# A nanobody against a Streptomyces DUF6197 protein

The starting design was a 122-residue nanobody modelled against a DUF6197 family protein from Streptomyces. It met the target with all three CDR loops and part of its framework. The structures and binding effects here are a model's predictions, presumably sensible but never measured.

Target: MTTVSPEQTASILTASADYIETHGWHQGSLRNPNGAVCAMGAITTIAPPDANRQTSAAERVALAALARYLDLKPEPGDTSPIAMNPGLLVSAWNDDAEDADQVITAMRHTAKDLLGGAQ

Starting nanobody: QVQLAESGGGLVQAGGSLRLSCAASGRTFRLRIEGWFRQAPGKERDFVAGIDARIGIIYYADSVKGRFTITRDNYKNTLYLQMDSLKPEDTAVYYCKGYLFERSARRLESVWGQGTLVTVSS

Numbering runs sequentially along each chain rather than by an antibody scheme. The binder's I33, F47 and Y59 gathered around the target's I82, while CDR2 reached across target M40 and L88. CDR3 paired with the backbone of target K73 and met two acidic patches on the target, E75 with D78 and D96 with E98. Each mutant was made from the running best, initially this design.

## CDR2 and the surface around target D78

The first mutant was R30H/R54N/Y99M/R107V. Binder R30 had no steady contact, R54 formed a salt bridge with target D95, Y99 hydrogen-bonded to target D78, and R107 lay against target K73 and P76. With these replacements, the target was predicted to find the nanobody a looser partner. N54 bonded to the backbone of target G28 and M99 rested on target A83, but neither kept its acidic partner, which may explain the decline.

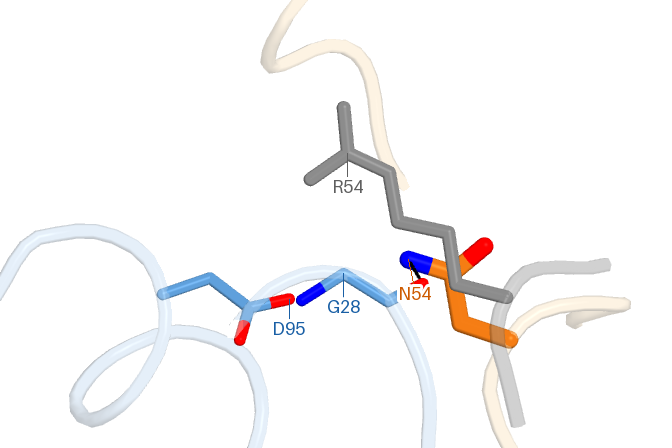
R54N near target G28 and D95, with the old side chain gray, the new one orange and target residues blue. In every panel, a dashed line is a polar contact in that particular model; some don't hold up in repeat predictions, and the text doesn't count them.

Y59F/Y99F removed two hydroxyls from the binder, where Y59 had bonded to target N85 and Y99 to target D78. The computed verdict on binding: worsened. F59 kept its packing, and F99 shifted onto target A83 and L88. Both hydrogen bonds were gone, and either loss could have mattered.

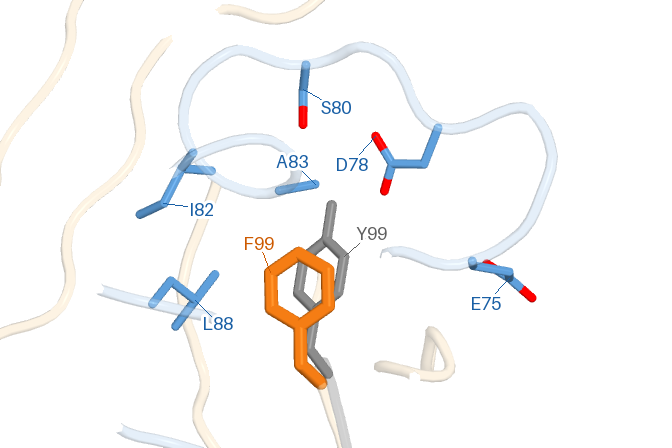
Y99F among target D78, S80, I82, A83 and L88.

In I33V/R54K/I57V/R107T, the original binder residues had touched target I82 and L88 (I33), G28 and D95 (R54), M40 and L88 (I57), and K73 and P76 (R107). Interaction with the target was predicted to be disfavored. V33 kept its contacts, but K54 lost the salt bridge despite its positive charge, and V57 no longer covered target M40 and L88. Shorter reach in CDR2 is a plausible cause.

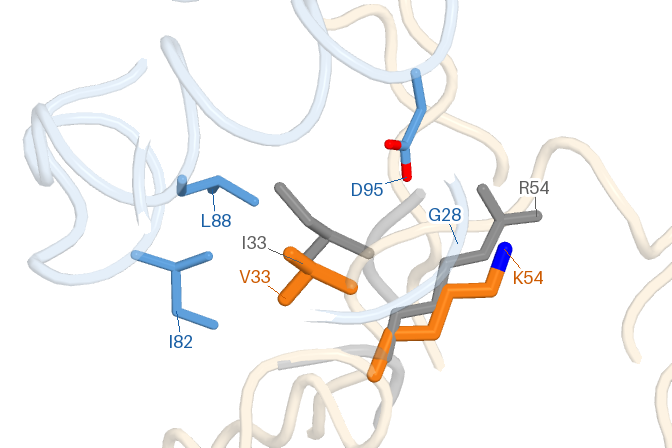
R54K and I33V with target G28, I82, L88 and D95.

Y99N changed only the binder tyrosine that bonded to target D78 and leaned on target I82. Predicted binding deteriorated sharply, and the model could not place the nanobody reliably. Asparagine can form hydrogen bonds, but probably lacked the length and packing surface this site needed.

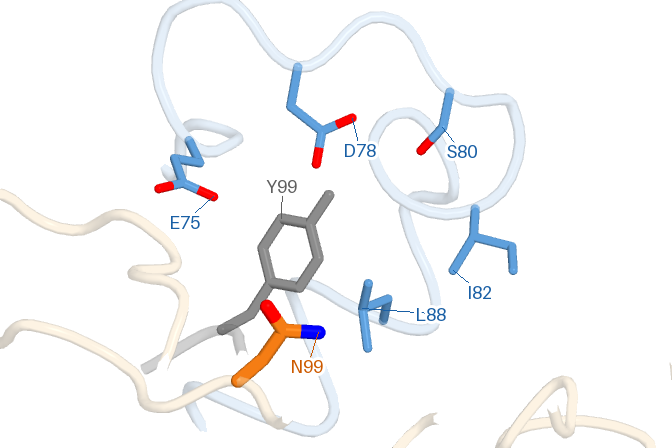
Y99N with target E75, D78, S80, I82 and L88.

## CDR3 and the acidic patches

Next came F29D/D52G/R103K/A105L. Binder F29 and A105 had no steady contacts, D52 lay against target L88, and R103 formed salt bridges with target D96 and E98. In the model the combination seemed favorable to binding, and it became the running best.

K103 kept the bridge to target E98 and a hydrogen bond to the backbone of target D96, whose charge now paired with binder R32. L105 only grazed target K73. Removing an acid from beside the hydrophobic target L88 may have helped too, though no replacement can be credited alone.

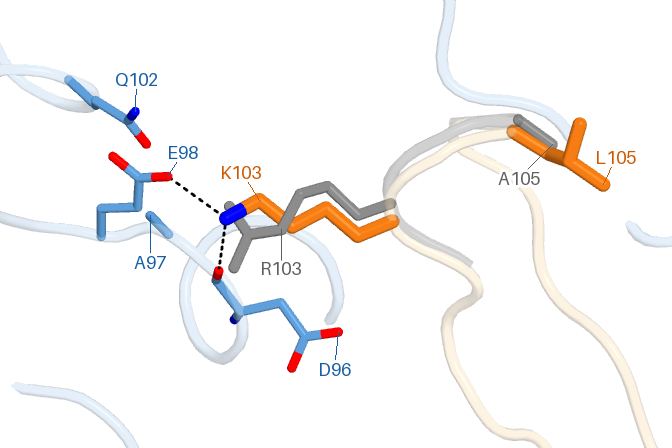
R103K and A105L, shown with target D96 and E98.

Y99H replaced a binder tyrosine that now bonded to target D78 and S80 and pressed against target I82 and A83. The target was expected to find this mutant a far looser partner. No dependable binding arrangement emerged, suggesting that a smaller polar ring could not span the same contacts.

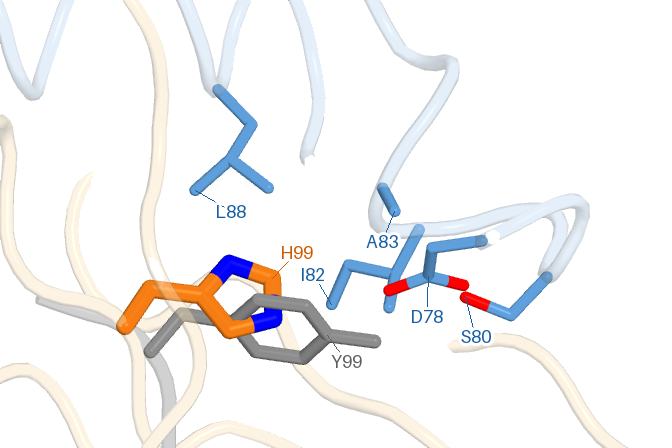
Y99H with target D78, S80, I82 and A83.

G50S/Y99F removed that tyrosine's hydroxyl and added a side chain at binder G50, which had just brushed target I82. The predicted verdict on binding: much worse. The model found no convincing fit. Since the earlier mutant containing Y99F had still docked, serine may have added crowding, although the surrounding sequence also differed.

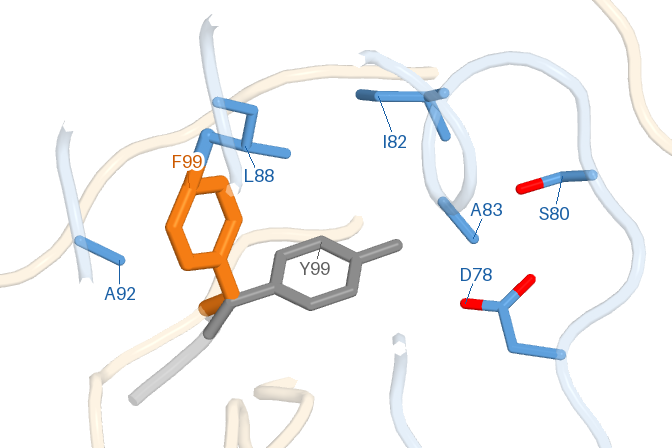
Y99F with target D78, S80, I82, A83, L88 and A92.

I33F/G50I/K103W/L108W added bulk at four sites. Binder I33 and G50 had sat by target I82, K103 had paired with target E98, and L108 had nestled against target P74, A83 and L89. Interaction was computed to be strongly disfavored. The complex was too uncertain to read contacts from, but overfilling the interface is a reasonable guess.

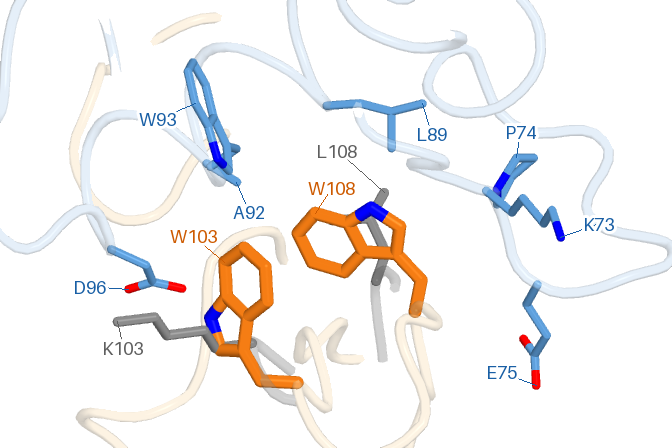
L108W and K103W with target K73, P74, L89, W93 and D96.

## Along the target's L72 to P76 loop

R107M altered a binder arginine lying along target K73, E75 and P76. Predicted binding improved, and the replacement was carried forward. M107 still lay against target K73 and E75, while a few contacts disappeared, including the salt bridge from binder K97 to target E75. The contacts do not explain the gain; perhaps removing a positive charge beside target K73 eased repulsion.

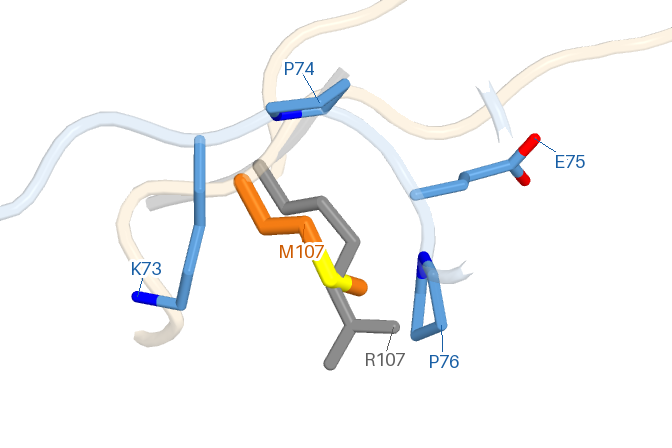
R107M beside target K73, P74, E75 and P76.

E34M/F101Y/K103T/L108D followed. Binder E34 had skimmed target I82, F101 had sat among target L72, A92, W93 and D96, K103 had bridged to target E98, and L108 had covered target P74, A83 and L89. Modelled in the running best, the set seemed highly unfavorable to binding, and no trustworthy complex formed. Burying aspartate in leucine's hydrophobic site is one likely contributor.

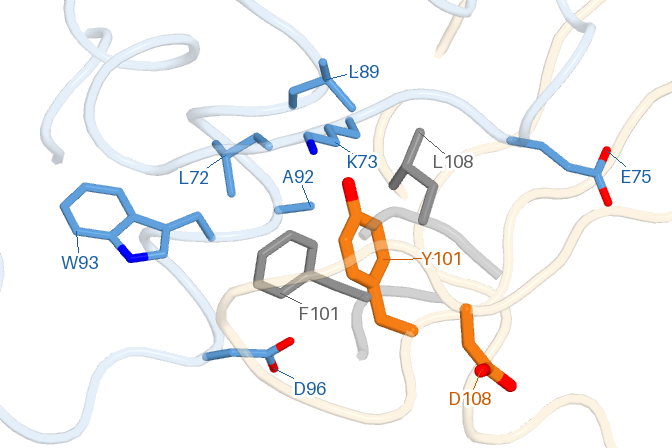
F101Y and L108D with target L72, K73, L89, A92 and W93.

E34Q neutralized the binder glutamate at the edge of target I82. The target was predicted to find it an essentially unchanged partner, so the running best stayed as it was. Q34 remained marginal to the interface, and gains and losses elsewhere apparently balanced.

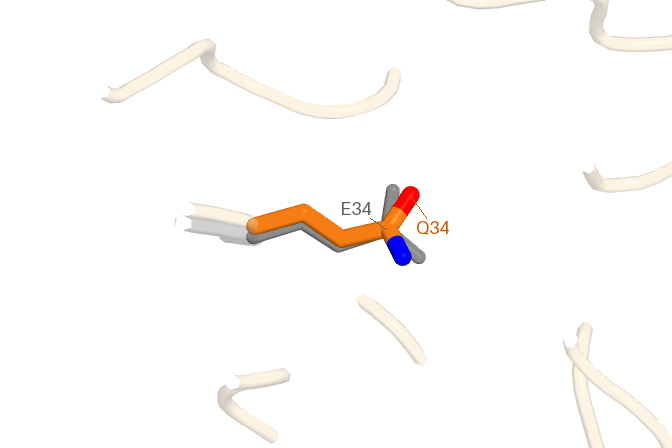
E34Q, with no target residue near enough to draw.

I57K/Y99R/R106V/S110T changed the binder residues contacting, respectively, target M40, target D78 and S80, the backbone of target L70 and K73, and target E75. The modelled verdict on binding: greatly worsened. The nanobody had no reliable placement. Arginine might seem a good match for target D78, but losing Y99 had been costly before and could account for this result too.

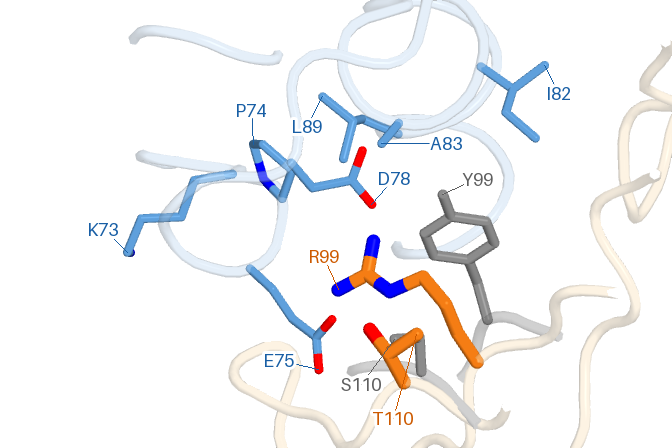
Y99R and S110T laid onto the earlier design's pose, with target K73, E75, D78 and I82.

In E34F/G52V/F101L/L105P, binder E34 and G52 had lightly touched target I82 and L88, F101 had occupied the site between target L72 and W93, and the L105 backbone had bonded to target K73. Interaction was predicted to be heavily disfavored. V52 gained packing against target L88, but L101 lost target L72 and A92, and P105 made no steady contact. Leucine probably underfilled the site, and proline, which lacks a backbone NH, may have disturbed the loop pairing.

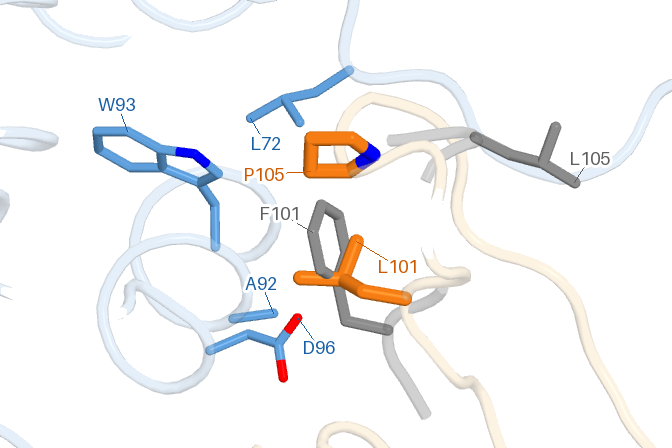
F101L and L105P with target L72, A92, W93 and D96.

## Around target I82 and the interface rim

E34Q/A53V combined replacements at binder E34, barely in reach of target I82, and A53, which had no steady contact. Computed binding improved, and both entered the running best. Neither new residue gained a contact, though binder F37 now met target I82. Because E34Q alone had been neutral, A53V or the pairing was probably responsible, perhaps by shaping CDR2.

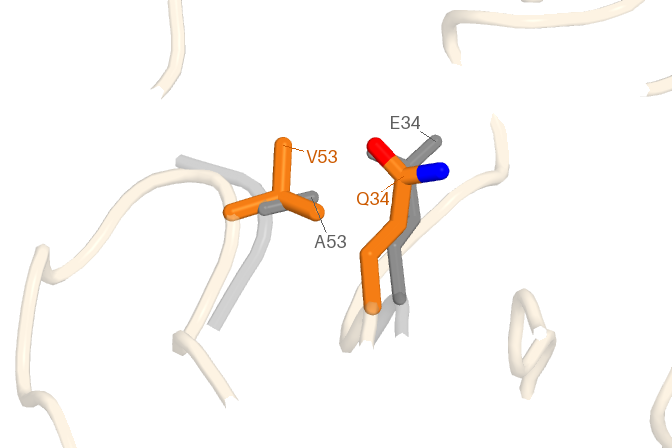
E34Q and A53V, with no target residue close enough to show.

R54Y/R106W exchanged two binder arginines for aromatics. R54 had rested on target G28, while R106 had touched target L70 and L72 and paired backbones with target K73. The pair seemed very unfavorable to predicted binding. Y54 added contact with target S29 and W106 with target W93, but the backbone bond from position 106 to target K73 vanished. Extra packing apparently could not make up for a disturbed loop alignment or the lost positive charges.

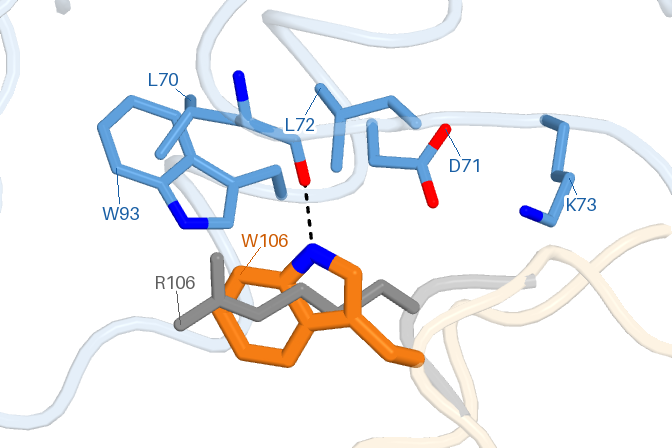
R106W with target L70, D71, L72, K73 and W93.

R32Y/G35K/G50V/I55W came next. Binder R32 had bridged to target D96, both glycines had bordered target I82, and I55 had touched target S29, L30 and S91. The target was predicted to find this a much looser partner, and the model settled on no clear arrangement. The glycines may have been leaving necessary room for target I82.

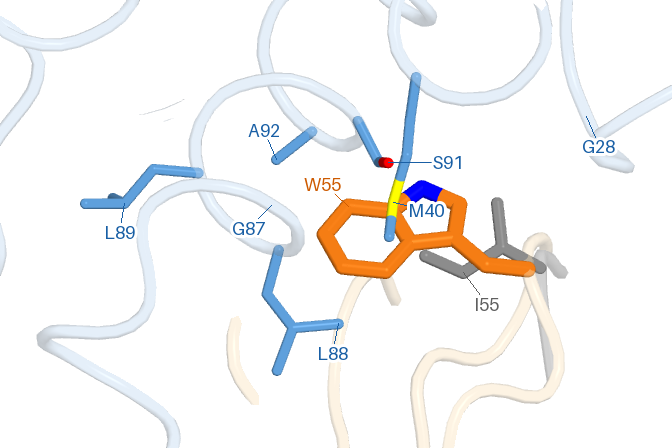
I55W laid onto the earlier design's pose, with target G28, M40, L88 and S91.

R32Q/F101L/K103A/L108Y removed the binder charges facing target D96 and E98, shrank the residue against target W93, and enlarged the one against target L89. The computed verdict on binding: far worse. With no credible complex to inspect, lost salt bridges and mismatched packing both remain possible causes.

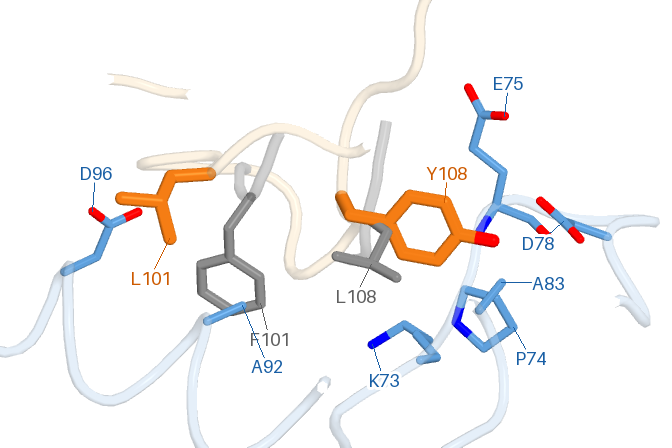
L108Y and F101L laid onto the earlier design's pose, with target K73, P74, A83, A92 and D96.

In I33V/I58A/L100T/S104R, only binder I33 had made steady contacts, with target I82 and L88. Interaction was predicted to be favored, and the mutant became the running best. V33 kept both contacts, A58 grazed target Q54, and T100 and R104 found no steady partner, while binder Y59 lost its hydrogen bond to target N85. These contacts leave the gain unexplained, though loop shape or added positive charge near an acidic surface could have contributed.

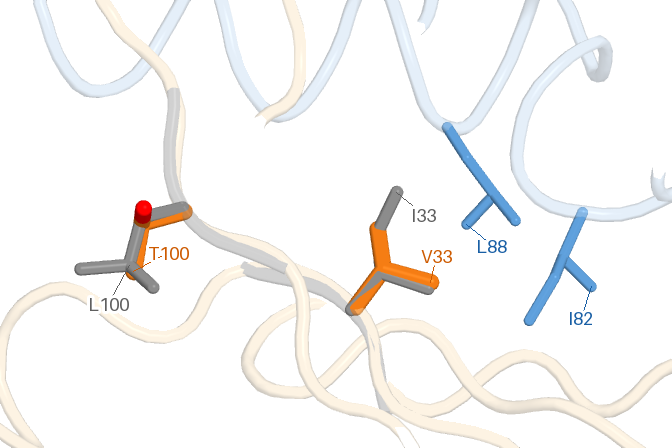
I33V and L100T, shown with target I82 and L88.

## The interface as a whole

That mutant was the overall best, predicted to bind far better than the start, with a confidently modelled interface. It carried F29D/I33V/E34Q/D52G/A53V/I58A/L100T/R103K/S104R/A105L/R107M.

Final nanobody: QVQLAESGGGLVQAGGSLRLSCAASGRTDRLRVQGWFRQAPGKERDFVAGIGVRIGIAYYADSVKGRFTITRDNYKNTLYLQMDSLKPEDTAVYYCKGYTFEKRLRMLESVWGQGTLVTVSS

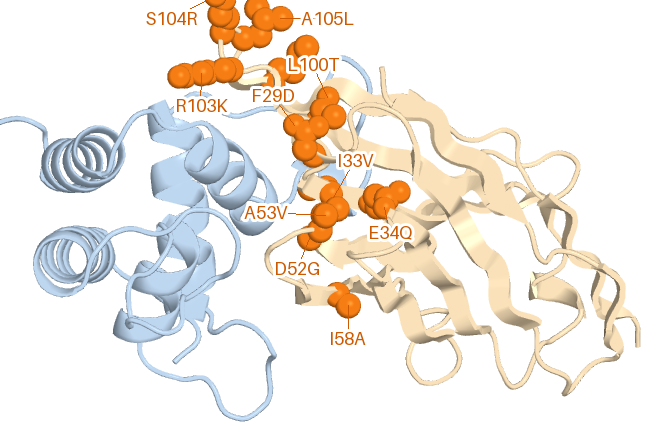
The final complex, with the target pale blue, the binder pale orange and side chains that differ from the start as orange spheres.

The predictions favor keeping the central contacts and adjusting their surroundings. The clearest preference is tyrosine at binder position 99, bonding to target D78 and S80 while its ring covers target I82 and A83. Evidence from combined replacements also supports phenylalanine at binder 101 against target L72, A92 and W93, and leucine at 108 against target L89. Binder R106 and L108 pair with the target backbone at K73, and between them neutral methionine is preferred to arginine.

The favored design also keeps positive side chains at binder 32, 54 and 103 facing target D96, D95 and E98, and at 97 facing target D78. It surrounds target I82 with a modest aliphatic residue at binder 33 and aromatics at 37, 47 and 59. The predictions argue against replacing binder Y99 and, more tentatively, against adding side chains at G35 or G50, putting charge or large rings at 108, or disrupting the CDR3 backbone bonds to the target loop.